User: The target is a DUF3136 domain-containing protein from Cyanobacteriota.

Target sequence: MSQLTFTTDLTIAELETSFSIYCKALRILVLEERTINQIRRSVCWRRLSSLHEALPYRYGDPSHLYFLIKRECGK

Starting antibody Fv, numbered sequentially along each chain: VH: EVQLQQSGPELEKPGASVKISCMASGYTFTLSLMNWVKQSNGKSLEWIGNIESENGVARYNQKFKDKATLTVDKSSSTAYMQLKSLTSEDSAVYYCARIDLLSLDGYILDYWGQGTSVTVSS VL: DIVMTQSPATLSVTPGDRVSLSCRASQSIGDDLHWYQQKSHESPRLLIKYSSESGIPSRFSGSGSGSDFTLSINSVEPEDVGVYYCQNGYSDKLTFGSGTKLEIK

A model of the two together, with the target as the first chain:
């Protein structure tokens, strides 16, 4: 079930932009002085967790990442 | 003050396509996910998918992956859903509904559009 | 998929009655259960758990955790007629119960 919500089909560019917006949301929650337990229930935390789990499996190896980026660039 | 205004009713023939819009106001559009929900027979609710309003990255219920395409226009704070290859099974009311990225209550649909009726007839 | 089962399908009551609507998830979803009210010819709207927000009457309250949840209305009013849906908010794949229709006799 968790793999049906996973982000492994995203391009590297899409992963970068998704990560950025969820980090922005997390920063706002921290500035609002929400507790870590409250934040762990947030949408941005759950999306960041999903992105984090995907990276070591699909995008953590620089050689694999090189070939994925090369393909995205049409090479 | 949060409002989601959807486009008007659609009447189409089998095989056609429709594109439904959902214009958002009263909040920071880019800090949200726009969700789409199908209501069949005036009761059954099914989640179609959602899209990151900032960057257009979408996620789909597998059932709708080959039926629906979600897009956004950030400059107009408008989300779109296109339904292709229409059949009578696609006749339903379709809602857009917001998830706030700052929500502390999980995936909660806190504001809904008024709905768009799609009728597919021979 | 997390299946949401609501009961009863239809509930016919007299104004002033206390009623309870049941929702069960096929697996634990912690506290991530949300309730929506849909009146005739309207879109669904979120029912807020806390009575002080968004004009939701205090007569509505939610309870339960894990897999068994209840929506309570402590004194039904005629304007409460409609369908009530529960929704799994635990996972990114949102699922809804089939709804409980509330009617006034």
């Amino acid at each position: 079930m968790s793999q049906l919500t996973f982000t492994t089909d995203l391009t590297i560019a899409e992963l970068e932009t998704s990560f950025s917006i969820y980090c922005k949301a997390l920063r706002i929650l921290v500035l609002e002085e929400r507790t870590i337990n409250q934040i762990r229930r947030s949408v941005c935390w759950r999306r960041l967790s999903s992105l984090h789990e995907a990276l070591p499996y699909r995008y953590g190896d620089p050689s694999h990442l090189y070939f994925l980026i090369k393909r995205e660039c049409g090479k | 003050e949060v409002q989601l205004q959807q486009s008007g009713p659609e009447l189409e023939k089998p095989g056609a396509s429709v594109k439904i819009s959902c214009m958002a106001s009263g909040y920071t559009f880019t800090l949200s996910l726009m969700n789409w929900v199908k209501q069949s027979n005036g009761k059954s609710l099914e989640w179609i998918g959602n899209i990151e309003s900032e960057n257009g990255v979408a996620r789909y219920n597998q059932k709708f992956k080959d039926k629906a395409t979600l897009t956004v226009d950030k400059s107009s704070s408008t989300a779109y859903m296109q339904l292709k290859s229409l059949t009578s099974e696609d006749s339903a009311v379709y809602y857009c509904a917001r998830i706030d990225l700052l929500s502390l209550d999980g995936y909660i649909l806190d504001y809904w559009g008024q709905g768009t009726s799609v009728t597919v007839s021979s | 998929d997390i299946v949401m089962t609501q009961s009863p399908a239809t509930l016919s009551v007299t104004p002033g009655d206390r009623v309870s609507l049941s929702c069960r998830a096929s697996q634990s979803i912690g506290d991530d259960l949300h309730w929506y009210q849909q009146k005739s010819h309207e879109s669904p709207r979120l029912l807020i758990k806390y009575s002080s927000e968004s004009g939701i009457p205090s007569r509505f309250s939610g309870s339960g955790s894990g897999s068994d949840f209840t929506l309570s209305i402590n004194s039904v009013e005629p304007e409460d007629v409609g369908v009530y849906y529960c929704q799994n908010g635990y996972s990114d794949k949102l699922t809804f119960g089939s709804g409980t229709k509330l009617e006034i006799k």

All structures and effects discussed here are predictions, and none rests on measurement. What does heavy L33Y do?

Model: Heavy L33Y is predicted to leave binding about the same. In CDR-H1, the leucine rests against target R47. Tyrosine keeps that contact and adds hydrogen bonds to target Y22 and R47, but heavy N50 loses its own bond to R47. The gains and losses may cancel, and the starting design remains the reference for comparison.

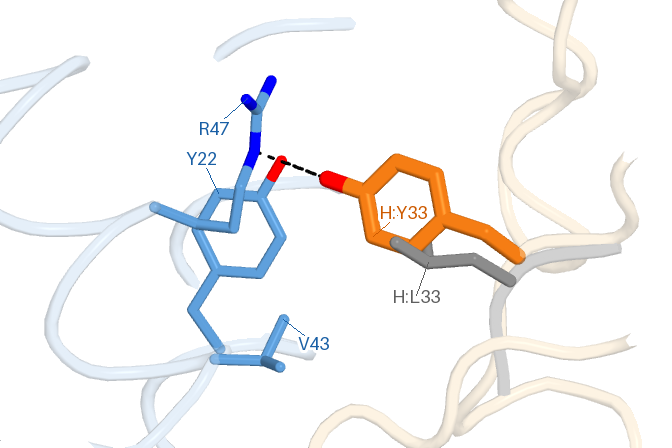
Heavy L33Y near target Y22, V43 and R47, with the old side chain gray, the new one orange and target residues blue. In every panel, a dashed line is a polar contact in that particular model; the text follows the consensus of the predictions, so the two can differ.

User: What about heavy L102I?

Model: With heavy L102I, affinity is expected to hold steady. This CDR-H3 leucine covers a nonpolar helical patch formed by target A25, I28 and L29. Isoleucine, which branches nearer the backbone, no longer reaches L29, while heavy Y107 gains a hydrogen bond to target R47. The reference keeps leucine.

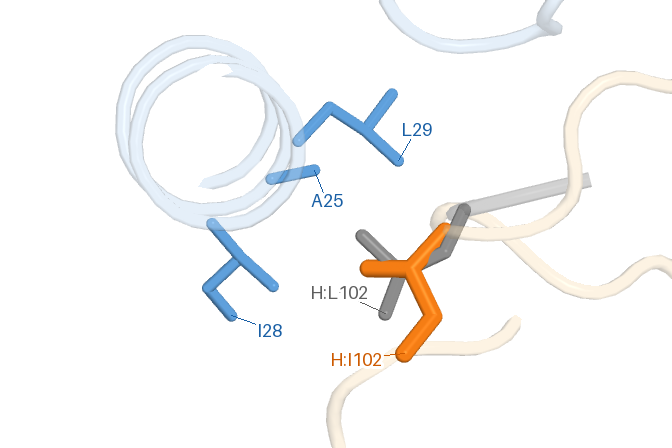
Heavy L102I beside target A25, I28 and L29.

User: And heavy D105Y, in the same loop?

Model: Heavy D105Y makes no appreciable difference to predicted binding. Aspartate only grazes target R41, and tyrosine does no more. The position seems too peripheral for a swap of charge for aromatic bulk to matter, and the edit is not kept.

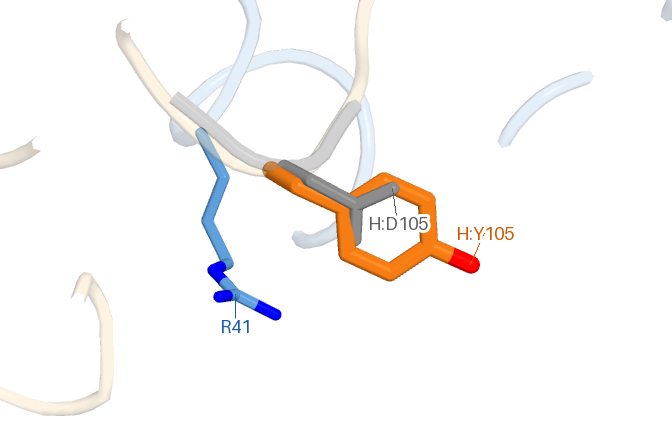
Heavy D105Y with target R41.

User: How does heavy V57L fare?

Model: The heavy V57L design is predicted to bind about as tightly as the reference. In CDR-H2, valine touches target L10 and E14, whereas leucine meets only E14. The hydrogen bond from heavy N50 to target R47 also disappears. The longer side chain finds no new partner, and valine stays.

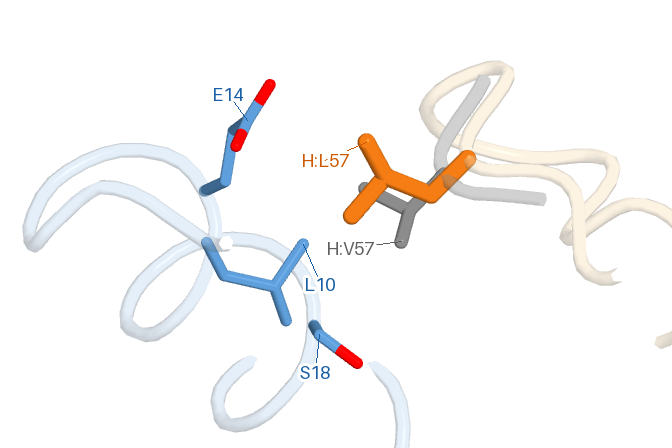
Heavy V57L near target L10, E14 and S18.

User: What happens with heavy L31M?

Model: Heavy L31M is expected to leave affinity essentially unchanged. This CDR-H1 side chain moves its contact from target I28 to A25, about a turn along the helix. Trading one nonpolar contact for another appears to be an even exchange, so the starting design is still the reference.

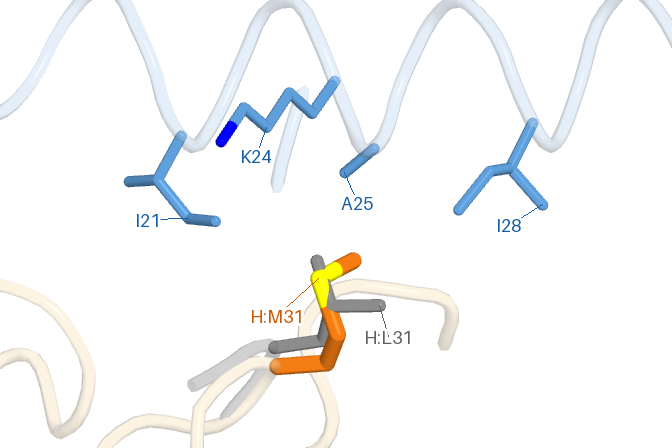
Heavy L31M alongside target I21, K24, A25 and I28.

User: What does heavy E52S do?

Model: Heavy E52S is predicted to strengthen binding. The CDR-H2 glutamate forms hydrogen bonds with target S18 and Y22 and a salt bridge with target R47, while serine has no lasting target contact. However, heavy N55 now bonds to target S18 and the backbone of E14, and heavy L31 reaches target A25.

Burying a carboxylate means stripping away its water, and the glutamate's contacts may not repay that cost. A smaller residue may also let its neighbors settle more closely. This design becomes the reference.

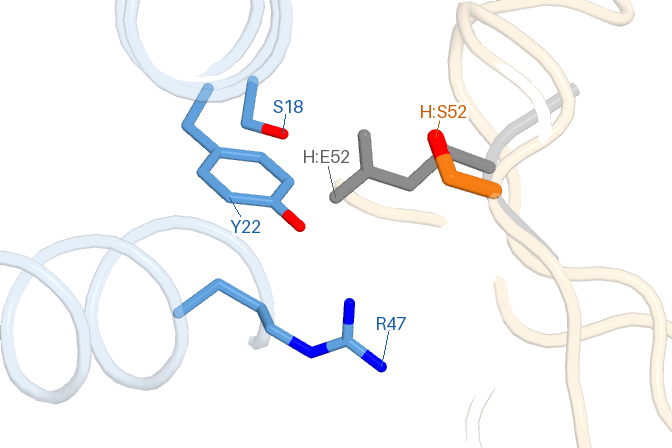
Heavy E52S with target S18, Y22 and R47.

User: What follows from heavy G106E?

Model: The heavy G106E design is expected to be a much weaker binder. Glutamate retains the CDR-H3 glycine's backbone hydrogen bond with target R41, leans against that residue and adds a salt bridge to target R46. Next door, heavy Y107 loses contact with target V43. These contacts hardly explain so large a drop; perhaps the loop needs glycine's small size or backbone freedom. The edit is dropped.

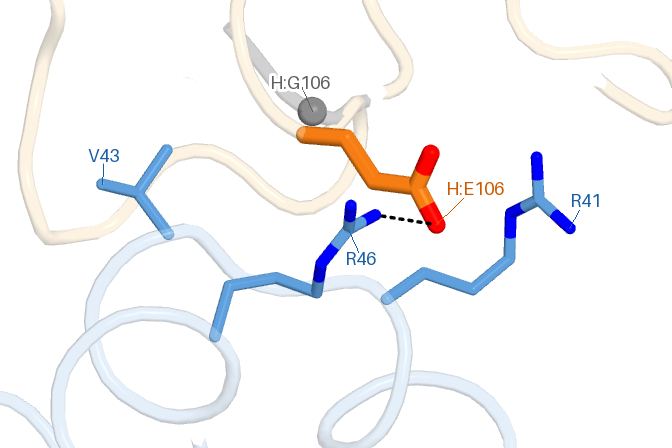
Heavy G106E near target R41, V43 and R46.

User: What about heavy L33V/R59Y together?

Model: Heavy L33V/R59Y is predicted to have little net effect on binding. Valine at heavy 33 still touches target R47. At heavy 59 in CDR-H2, an arginine that just brushes target R47 gives way to a tyrosine lying against target F6, while heavy N55 loses its packing against target T17. The edits could each be neutral or could offset each other. Neither is carried forward.

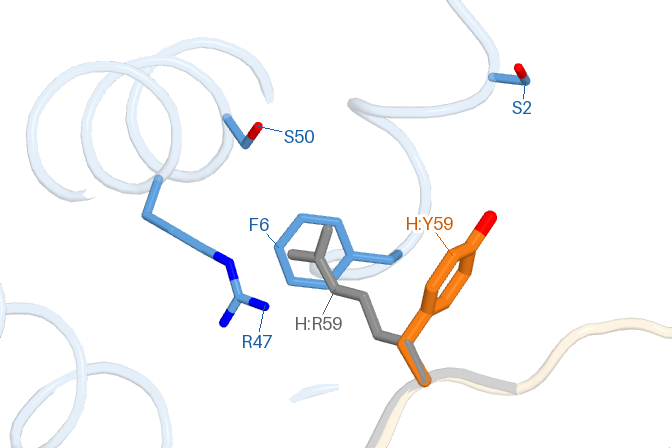
Heavy R59Y with target S2, F6, R47 and S50.

User: And heavy L102K/light D32Y?

Model: The heavy L102K/light D32Y design is predicted to bind far more tightly. Lysine keeps the leucine's contacts with target A25, I28 and L29, plausibly through its hydrocarbon stem. In CDR-L1, light 32 gives up a salt bridge to target R46 and lays its new ring against target R41, which also gains a salt bridge from light D31. Contacts between heavy L101 and target I21, and between heavy Y107 and target R46, are lost.

An aromatic ring suits arginine's flat charged group, which may contribute, but neither edit is tested alone, so the credit cannot be divided. Both join heavy E52S in the reference.

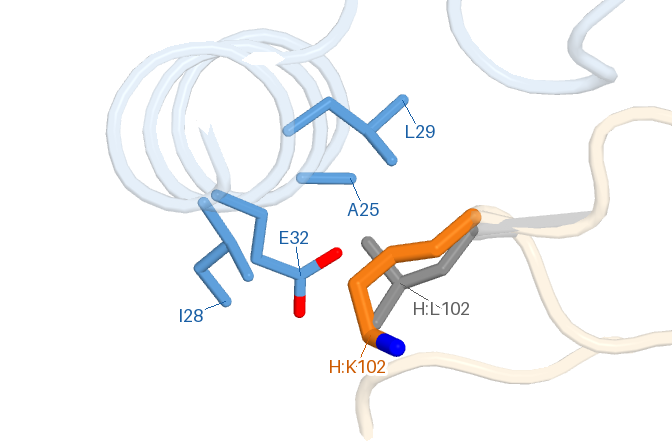
Heavy L102K beside target A25, I28, L29 and E32.

User: How does heavy I99V compare?

Model: Heavy I99V is expected to enhance affinity. Isoleucine at this CDR-H3 position only skims target V43, yet the smaller valine sits against it. Heavy L101 regains target I21 and heavy L104 reaches target S42, suggesting that a little less bulk lets the loop seat better. That apparently outweighs a close approach between the positive charges of heavy R59 and target R47. The reference now includes this edit.

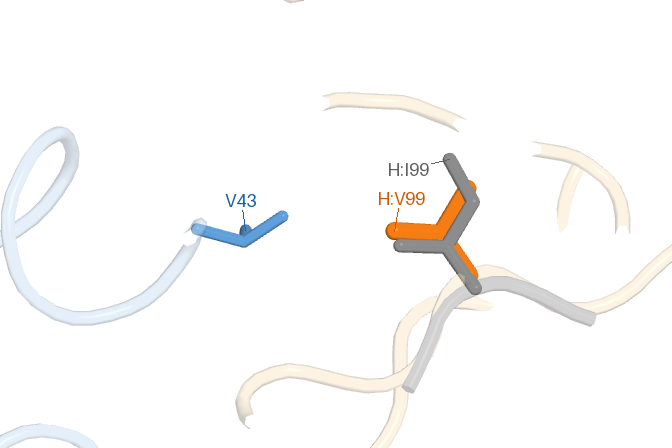
Heavy I99V next to target V43.

User: What does light Y90W change?

Model: Light Y90W leaves predicted affinity about where it is. Both CDR-L3 residues make a backbone hydrogen bond to target R46, an interaction that needs no particular ring. Tryptophan also presses against R46, with no evident benefit, so tyrosine stays.

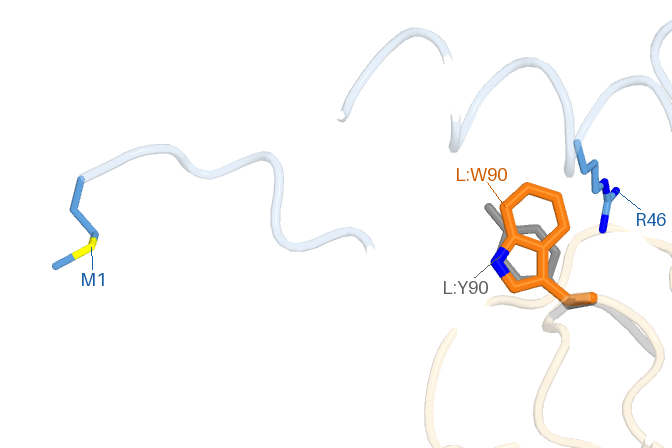
Light Y90W with target M1 and R46.

User: And light D92M?

Model: Light D92M is predicted to impair binding. The CDR-L3 aspartate touches target L4 and forms a salt bridge with target R47. Methionine lies against R47 but cannot balance its charge. Heavy L33 also loses contact with that arginine, and the CDR-H2 contacts rearrange. The missing charge pair is a likely cause, and the reference keeps aspartate.

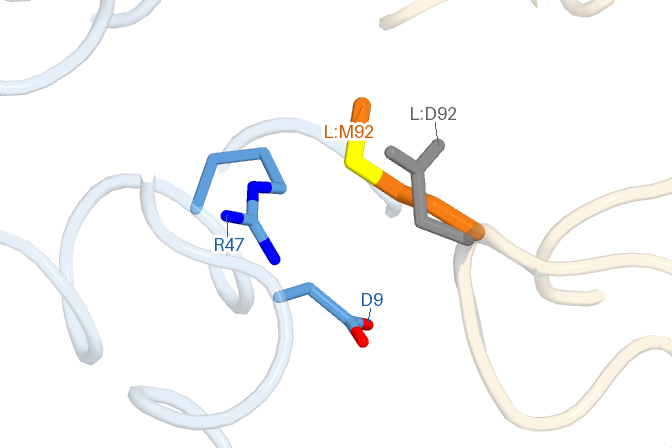
Light D92M near target D9 and R47, with the old binder laid onto the new pose.

User: What happens with heavy L101P?

Model: Heavy L101P is predicted to weaken binding greatly. The CDR-H3 leucine nestles against target I21 and Y22 and shares a backbone hydrogen bond with target C44. The proline design cannot be placed reliably on the target, so its contacts are unknown. Proline lacks a backbone NH, restricts the loop and has less reach than leucine, any of which could disrupt this site. Leucine is retained.

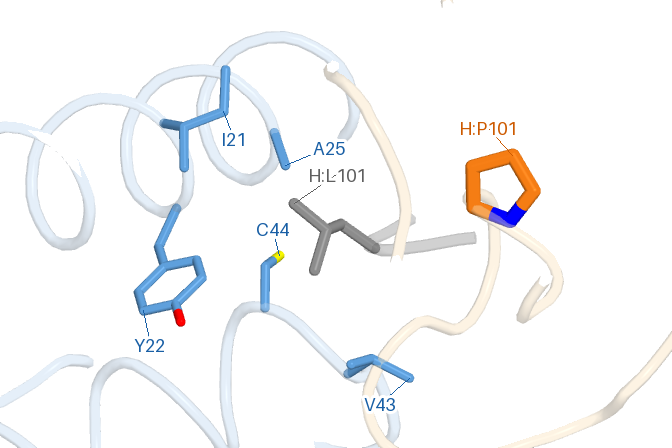
Heavy L101P laid onto the earlier design's pose, with target I21, Y22, A25, V43 and C44.

User: How about heavy Y107F?

Model: Heavy Y107F is expected to reduce affinity. In the reference, this CDR-H3 tyrosine contacts target V43 and hydrogen-bonds to target R47. Phenylalanine keeps V43 and picks up target R46, but the bond to R47 is gone, as is the contact between heavy L104 and target S42. The hydroxyl seems worth more than the added packing, so the edit is set aside.

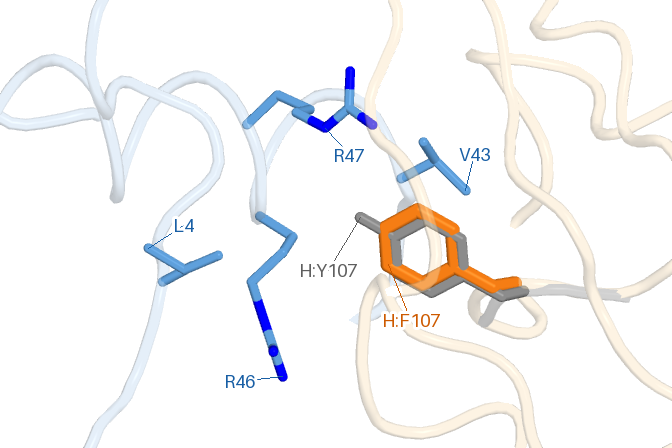
Heavy Y107F among target L4, V43, R46 and R47.

User: What is the effect of heavy E54D?

Model: The heavy E54D design is predicted to bind more weakly. Both acids touch target I21 from CDR-H2, and aspartate adds a hydrogen bond to target S18. Elsewhere, heavy L31 loses target I21, heavy R59 moves from target F6 to D9 and L10, and target V43 meets heavy L101 instead of heavy V99. The shorter side chain may gain its bond at the expense of the wider fit. Glutamate stays.

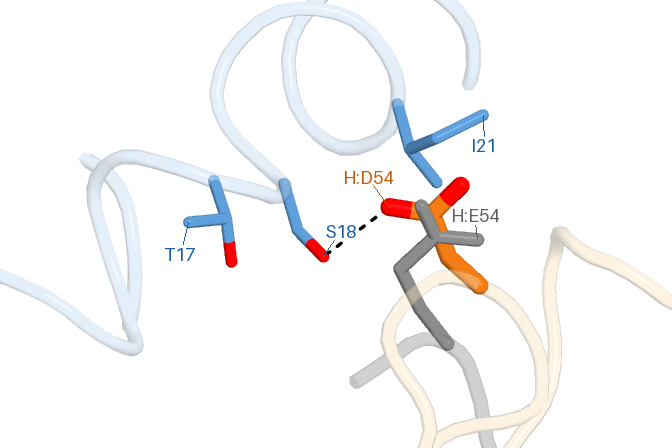
Heavy E54D beside target T17, S18 and I21.

User: And heavy S103L?

Model: Heavy S103L is predicted to impair binding severely. Its backbone hydrogen bond with target V43 survives, but its CDR-H3 neighbors suffer. Heavy L104 loses contact with target Q38 and its backbone bond to target R41, while heavy Y107 loses its bond to target R47. Leucine's bulk probably distorts the loop, and the reference keeps serine.

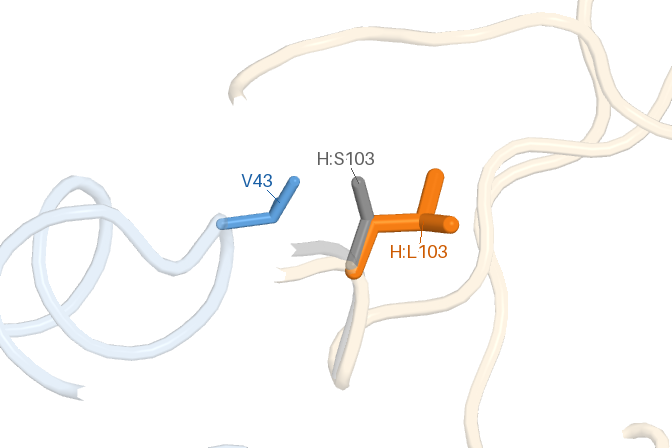
Heavy S103L with target V43.

User: What does heavy N55R do?

Model: With heavy N55R, the design is expected to be a far weaker binder. The CDR-H2 asparagine hydrogen-bonds to target T17, S18 and the backbone of E14. Arginine still rests against T17 but makes none of those bonds, and the antibody shifts on the target. It is probably too long for this close polar site, and the edit is not kept.

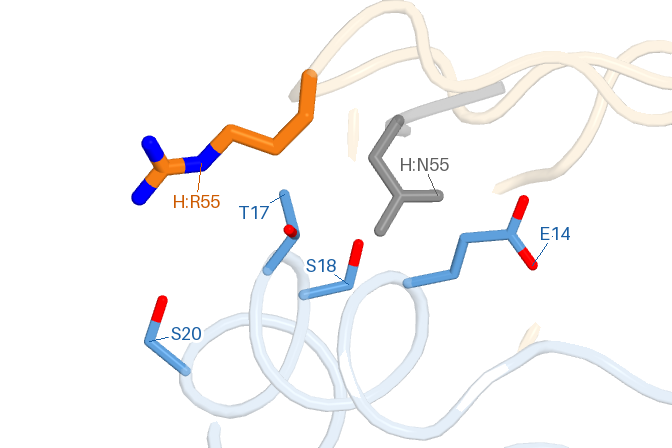
Heavy N55R near target E14, T17, S18 and S20.

User: Which design comes out best overall, and what does this target want from a binder?

Model: The best design carries heavy E52S/I99V/L102K and light D32Y. It is predicted to bind far more tightly than the starting antibody, and its interface is modelled with confidence.

Final sequence: VH: EVQLQQSGPELEKPGASVKISCMASGYTFTLSLMNWVKQSNGKSLEWIGNISSENGVARYNQKFKDKATLTVDKSSSTAYMQLKSLTSEDSAVYYCARVDLKSLDGYILDYWGQGTSVTVSS VL: DIVMTQSPATLSVTPGDRVSLSCRASQSIGDYLHWYQQKSHESPRLLIKYSSESGIPSRFSGSGSGSDFTLSINSVEPEDVGVYYCQNGYSDKLTFGSGTKLEIK

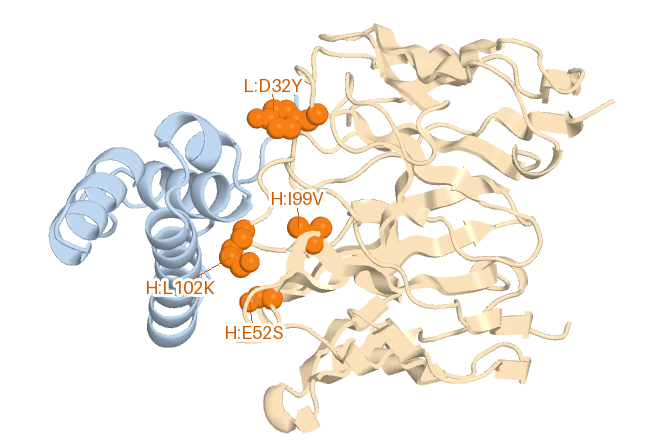
The final complex, with the target pale blue, the binder pale orange and side chains that differ from the start as orange spheres.

The predictions favor a closely seated CDR-H3, with heavy L101 and S103 bonding backbone to backbone with target C44 and V43. Heavy L101, K102 and L104 supply hydrocarbon surface for the target helix from I21 to L29. Compact residues suit the surrounding positions: valine at heavy 99, serine at heavy 103 and glycine at heavy 106.

Around target E14, T17 and S18, they favor asparagine at heavy 55 and a small serine at heavy 52, with glutamate over aspartate at heavy 54. For the target's arginines, they favor a mix of acids and tyrosines: light D31 and Y50 at R41, light Y32 across R41 and R46, and light D92 and heavy Y107 at R47.

The changes predicted to cost affinity most are proline at heavy 101 and larger side chains at heavy 55, 103 and 106. Removing the charge of light D92 or the hydroxyl of heavy Y107 is also best avoided. An added hydrogen bond or salt bridge is no assurance of tighter predicted binding here, so each edit should also be judged by what happens to its neighbors.